User: The target is a bacterial CENP-V/GFA domain-containing protein.

Target sequence: MKFTGQCVCGGVTWTVDGEAVSQFYCHCRSCQKATSAPAVAIAIFPASDVAFSGQPASLSITGEEGAAARLYCAGCGTRVANKPGAEGFTELLAMFPPLCDSTDWFQPSMHLFYEESGIEVSDKLPKYLDMPEAFGGSGKTL

Starting nanobody, numbered sequentially along the chain: QVQLVESGGGLVQAGGSLRLSCAASGSSGRIFFMGWYRQAPGKQRELVAAIYLSDSIKYADSVKGRFTLSRDNAKNTVYLQMNSLKPEDTAVYYCNVFAQREYWGQGTQVTVSS

Co-folded model of the target and the binder:
């Protein structure tokens, strides 16, 4: 599967060639603050499947080495991807499907950090209070 | 629609060894996580060992140096070699796989007698 996307100004573009490792909506407070949105659509890919043009700038979320980082267009501020900092997530990128030129490939399987959500979602996807156990969470769902 | 086949459990004397295997079939994309959790009676389920897509391996502190996790990518199978077993290792061991969503095995009993 192959698709493209770009920031608001077009200064950073990307091509993704591969299948997502995971696809979900994140409701955590950090995502809410970072986007001013009640939840964020996220698809995780191996970084090797993603090619950027107009290299994005990077901002460490905590300032610590190896911590999660936000990738953004320095020209327009669009948040284009995240580098997860958690063990096991090295060499992965979190991409944001709505920034892509096509979104018909996006098939989320779950909601994460739903306990922190300020909205109610009535779909049939499992709603994890935090995360699946494989992601280091409790595995508890509503 | 991934199915997990677990094997290798049983009864063993303290100091002995067992090897668990978990084969994942019906692939639904790339496997992010394959590993083992265990649950003793009256306790919460805890991670024992896991291997990630990055090939990094994580072990619980209580098993480091005694247990070894390995993977056969051609067979989508993970193996847990358990050496120097202690009565405290007695539990039901569950295979856990994440491939687009989380899958759990039925569990296999490991019993270590003193």

The structures and binding effects discussed here may be plausible, but all are computed and none is measured.

True or false: relative to the starting design, Y52M/L53I is predicted to favor binding to the target.

Model: False; it is predicted to disfavor binding, so the starting design is the running best. In the binder's CDR2, Y52 rests against target G88, and M52 reaches F89 as well. I53, like L53, only grazes target V21, P46 and L92. Binder S54 gains a hydrogen bond to the target's G88 backbone and a contact with E91, while binder F32 loses G88. These mostly added contacts do not explain the decline.

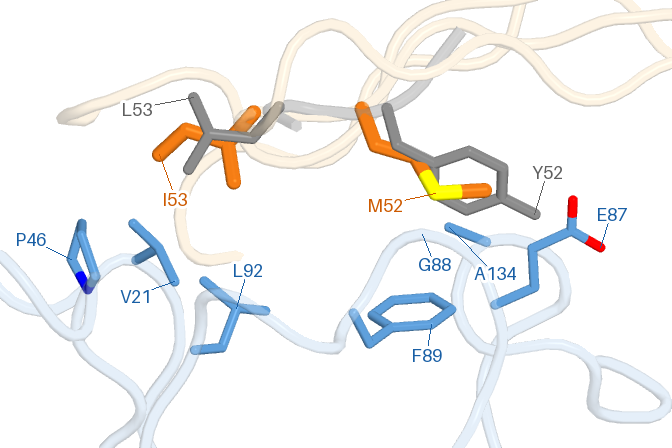
Y52M/L53I near target V21, G88 and F89, with old side chains in gray, new ones in orange and target residues in blue. Each close-up shows one of several predicted models, with close polar atoms joined by dashes; a bond that most other predictions lack is treated as absent in the text.

User: Rank F98L/E102D against the running best: which is predicted to bind more strongly?

Model: The running best, by a wide margin. In CDR3, F98 lies against target S22, M110, P132, A134 and F135. Binder E102 touches target P132 and E133 and hydrogen-bonds to the backbone of E133 and A134. The variant has no reliable docking arrangement. Both replacements are smaller and may fall short of their partners, but their effects cannot be separated.

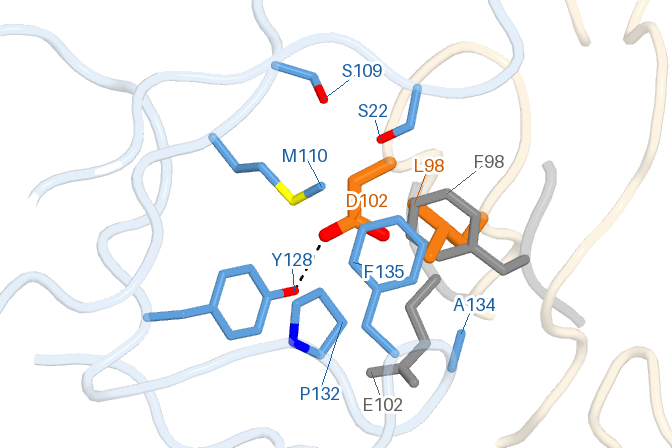
F98L/E102D with target S22, M110, P132, A134 and F135.

User: Does E102K weaken or strengthen the predicted association with the target?

Model: It weakens it greatly, leaving no trustworthy model of the complex. The binder's E102 carboxylate can accept hydrogen bonds from the backbone NH groups of target E133 and A134, at the start of a helix. Lysine's positive amine cannot, which probably accounts for the loss, even though the target's E133 side chain is negative.

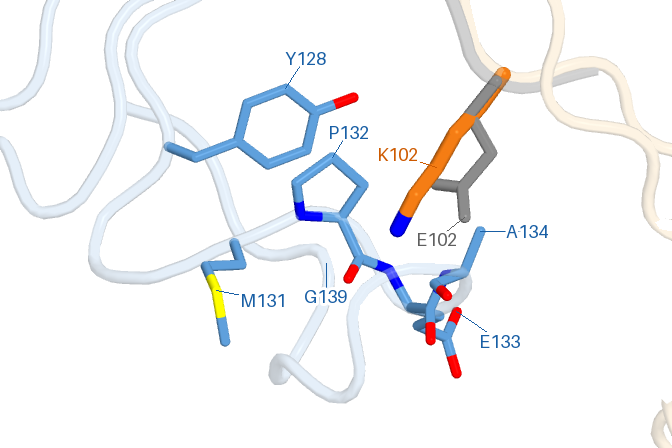
E102K laid onto the earlier design's pose, beside target P132, E133 and A134.

User: True or false: relative to the running best, S56Q is expected to favor binding.

Model: False; predicted binding is essentially unaffected, and S56 stays. This CDR2 serine only brushes target G88, whereas the longer glutamine hydrogen-bonds to target E87 and the G88 backbone. Such bonds may merely replace ones made with water, giving little net benefit.

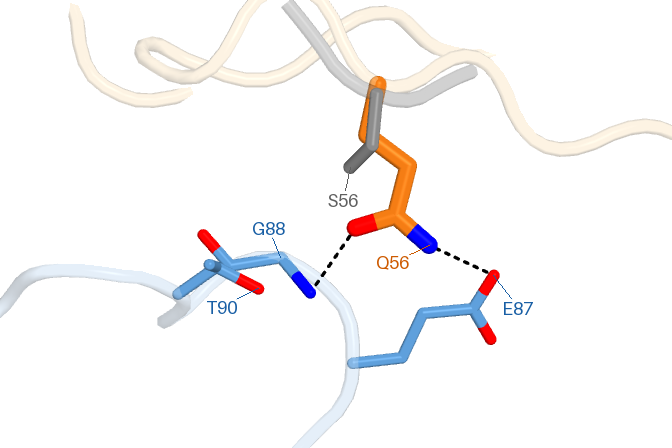
S56Q beside target E87, G88 and T90.

User: How does N96R rank against the running best in predicted binding?

Model: The running best is far stronger. N96, at the base of CDR3, makes only glancing contact with target A134, and with arginine the binder cannot be placed with confidence. A long, charged side chain may not fit there, so a light contact need not mean spare room.

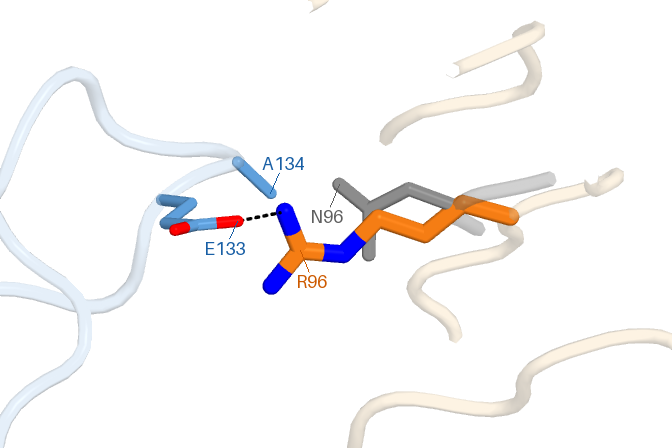
N96R near target E133 and A134.

User: Does G29Q/Y52L weaken or strengthen the modelled association?

Model: It weakens it sharply, and no dependable binding position emerges. G29 in CDR1 skims target E19, while Y52 in CDR2 rests on target G88. Glutamine could restrict a loop shape that glycine allows, and leucine lacks a flat ring to lay on the target's backbone. Either or both could be responsible.

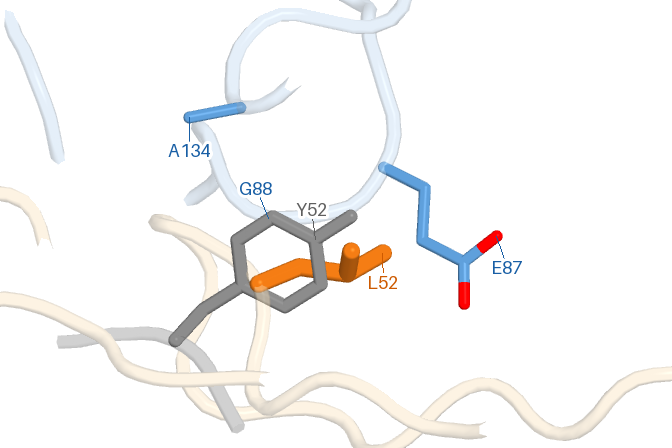
Y52L laid onto the earlier design's pose, near target E87, G88 and A134.

User: True or false: relative to the running best, F32L is predicted to favor binding.

Model: True, and this design becomes the running best. In CDR1, F32 contacts target V21, G88, F89, L92 and F135, of which L32 keeps V21, F89 and F135. Binder R30 now meets target V21 and binder Y52 meets F89, although Q100 loses its hydrogen bond to the target's V21 backbone. Leucine still suits this hydrophobic patch, and its smaller size may let its neighbors settle closer.

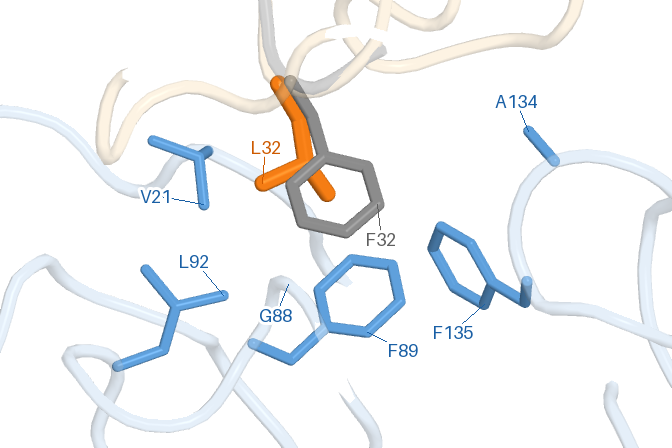
F32L among target V21, G88, F89, L92 and F135.

User: Rank S54Y/R101G against the running best: which is expected to bind more strongly?

Model: The running best does. S54 in CDR2 lightly touches target G88 and E91, and Y54 leans on E91. R101 in CDR3 grazes target S109, while G101 makes no lasting contact. Elsewhere, binder R30 and L32 both lose target V21, and R30 loses a salt bridge to target D49. The cost may therefore lie in a displaced CDR1, though either mutation could cause that.

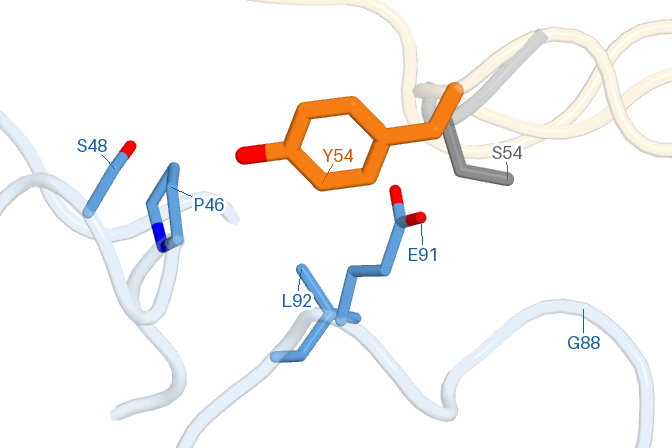
S54Y near target G88, E91 and L92.

User: Does F33V/Y52F weaken or strengthen the predicted association?

Model: It strengthens it, and both mutations join F32L in the running best. In CDR1, F33 touches target A134, whereas V33 touches F89 instead. F52 keeps the tyrosine's contacts with target G88 and F89, so those do not need the hydroxyl. A compact hydrophobic residue at 33 may fit better beside target F89, but this pair cannot show which mutation helps.

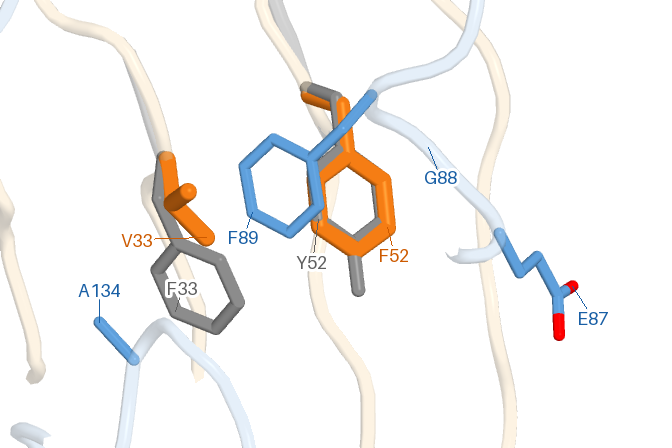
F33V/Y52F with target E87, G88, F89 and A134.

User: True or false: relative to the running best, V33I/D55G is predicted to favor binding.

Model: True, and both mutations are carried forward. Binder I33 retains valine's contact with target F89 and adds A134 and F135, so one extra carbon lets it span a hydrophobic loop residue and the helix. Neither D55 nor G55 in CDR2 holds a contact with the target. The added packing is a plausible explanation, but glycine could also ease the CDR2 turn, and removing a negative charge could suit this acidic target.

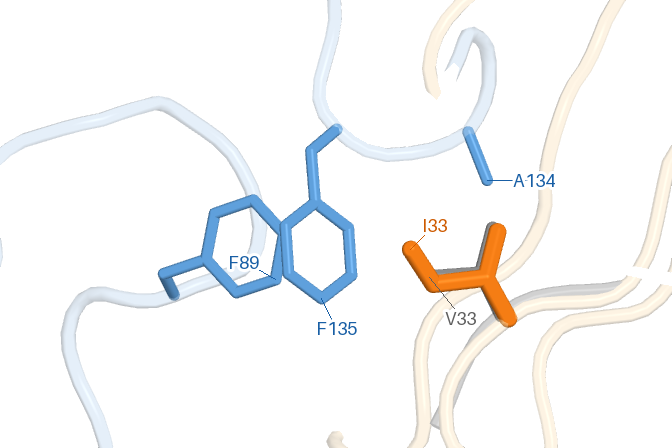
V33I with target F89, A134 and F135.

User: Between L32W/F98D and the running best, which is modelled to bind more strongly?

Model: The running best, by far; the variant finds no credible placement. In the running best, binder L32 sits against target V21 and F135, and binder F98 against S22, M110, A134 and F135. Tryptophan may crowd a site that favors leucine over phenylalanine, while aspartate puts a charge into largely nonpolar surroundings. Either could disrupt the interface.

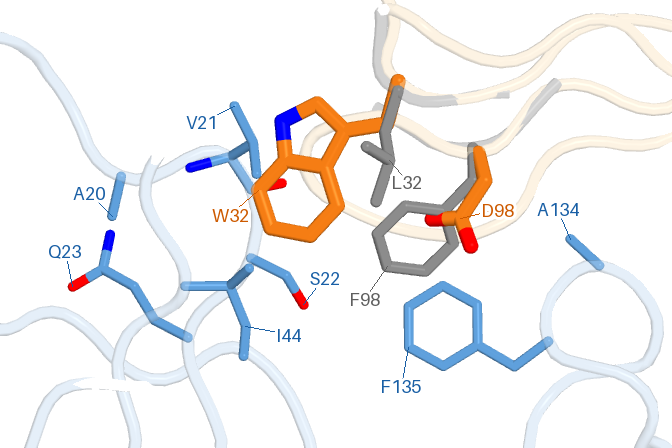
L32W/F98D laid onto the earlier design's pose, near target V21, S22, A134 and F135.

User: Does R30K/E102D weaken or strengthen the computed association?

Model: It weakens it severely, and the binder's position becomes uncertain. R30 in CDR1 contacts target V21 and forms a salt bridge with D49, while binder E102 bonds to the target's E133 and A134 backbone. Both mutations preserve charge but shorten the reach. Every design that replaces E102 so far fares badly, which casts suspicion on aspartate, although E102D has not appeared alone.

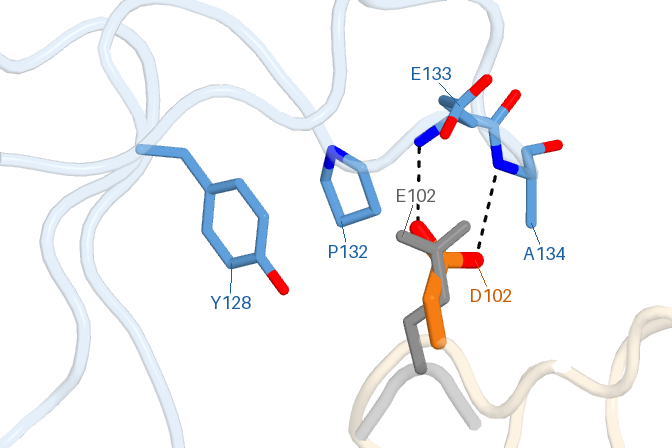
E102D beside target Y128, P132, E133 and A134.

User: True or false: relative to the running best, I33Y/Q100S is expected to favor binding.

Model: False; it is expected to disfavor binding strongly. Binder I33 spans target F89, A134 and F135, but Y33 keeps only A134, much like the original phenylalanine. In CDR3, S100 retains the bond from its own backbone to target S109 but loses glutamine's hydrogen bond to the target's A20 backbone, presumably because it is too short. Binder K58 also loses target E87. Both mutations remove contacts, so both may contribute.

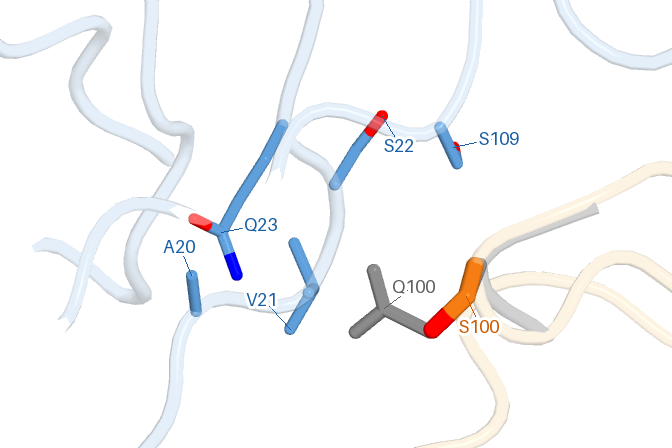
Q100S near target A20, V21, S22 and S109.

User: Rank A99V against the running best: which has the stronger predicted binding?

Model: The running best. Neither alanine nor valine at this CDR3 position makes a persistent target contact, so the contacts offer no explanation. The branched valine might alter the loop that positions binder F98 and Q100.

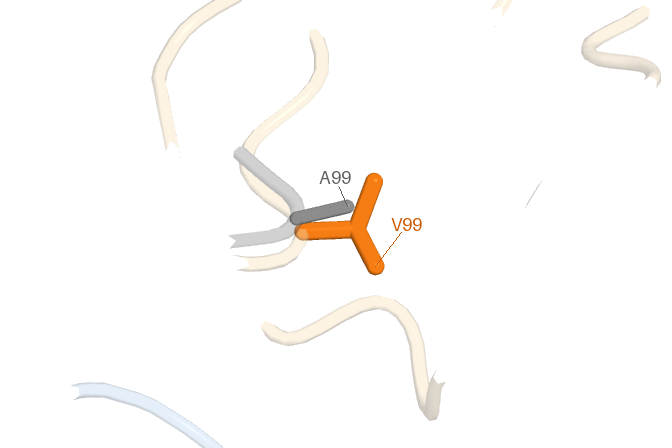
A99V, with no target residue close enough to be drawn.

User: Does F52G/F98L weaken or strengthen the predicted association?

Model: It weakens it greatly. Binder F52 covers target G88 and F89, whereas G52 hardly reaches F89. Binder L98 keeps target A134 and F135 and picks up P132, but gives up S22 and M110. Binder K58 loses target E87, and Q100 loses its bond to the target's A20 backbone. New hydrogen bonds, from binder R30 to the target's E19 backbone and from binder S54 to target E91, apparently cannot make up for losing two aromatic rings.

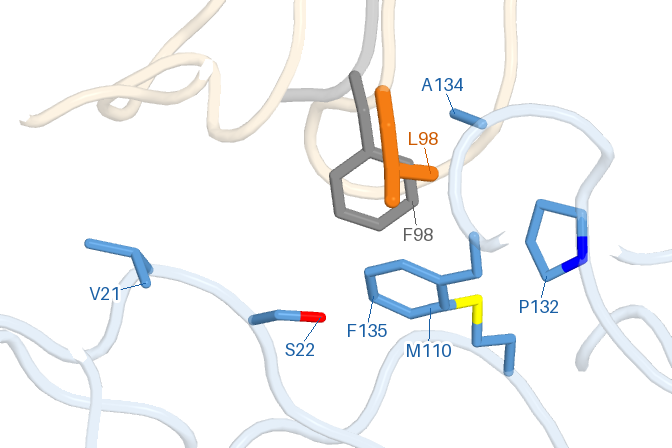
F98L among target S22, M110, P132, A134 and F135.

User: True or false: relative to the running best, L53F/R101T is predicted to favor binding.

Model: False; it is predicted to disfavor binding. Binder L53 skims target V21 and P46, and F53 presses more firmly on P46. Binder R101 brushes target S109, L125 and P126, while T101 has no stable contact. Both designs that replace R101 do worse, so its reach or charge may matter, but each also carries a bulkier CDR2 residue.

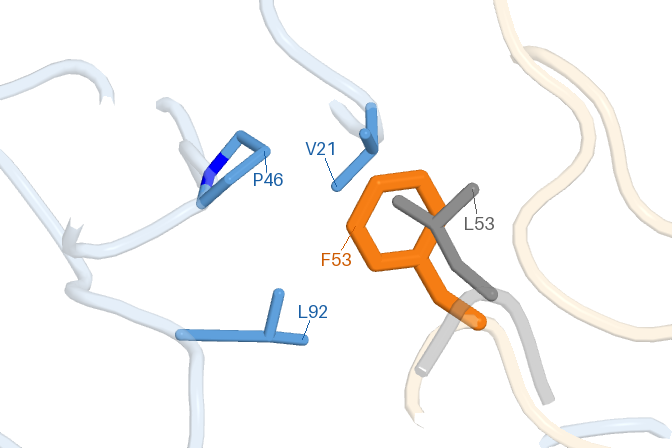
L53F near target V21, P46 and L92.

User: How does R30K/F52Y rank against the running best in predicted binding?

Model: They look equivalent, so the running best is retained. Binder K30 loses arginine's salt bridge to target D49 and only grazes V21. Binder Y52 contacts target G88 and F89 just as F52 does. Unless the two effects cancel, the salt bridge is dispensable and either ring serves at 52. That points further toward E102D as the problem in R30K/E102D.

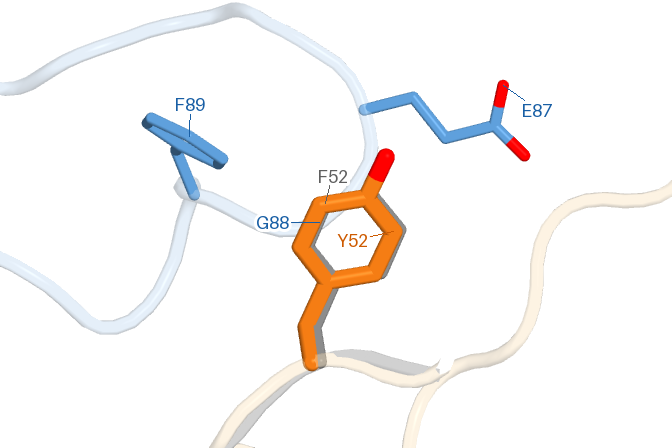
F52Y beside target E87, G88 and F89.

User: Which design is best overall?

Model: The one carrying F32L/F33I/Y52F/D55G. It is predicted to bind far better than the starting design, with a confidently modelled interface.

Final sequence: QVQLVESGGGLVQAGGSLRLSCAASGSSGRILIMGWYRQAPGKQRELVAAIFLSGSIKYADSVKGRFTLSRDNAKNTVYLQMNSLKPEDTAVYYCNVFAQREYWGQGTQVTVSS

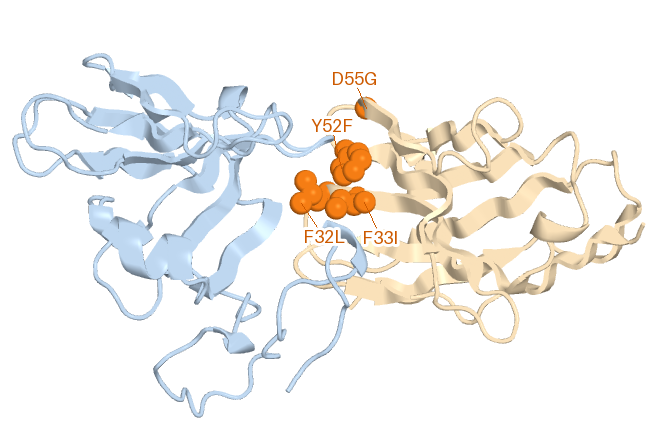
The whole final complex, with the target in pale blue, the binder in pale orange and side chains that differ from the start as orange spheres.

User: What does this target want from a binder?

Model: The predictions favor well-fitted hydrophobic side chains over target V21, F89, M110, A134 and F135. That means leucine at binder position 32, isoleucine at 33, phenylalanine at 98, and phenylalanine or tyrosine at 52 against the target's G88 and F89. Only the preference at 32 rests on a single mutation; the others are inferred from pairs.

They also favor polar side chains long enough to reach the target's backbone: glutamate at 102 for E133 and A134, and probably glutamine at 100 for A20. The binder's framework residues Y37, R45 and W104 engage target E133 through a backbone hydrogen bond, a salt bridge and packing, respectively, though none is varied here.

The predictions argue against lysine at 102, arginine at 96 and valine at 99. Less certainly, they disfavor aspartate at 102, large rings at 32 or 33, and loss of the rings at 52 and 98. Extra contacts from binder positions 53, 54 and 56 bring no predicted gain in these designs, so fit in the hydrophobic center and the backbone bonds of E102 come first.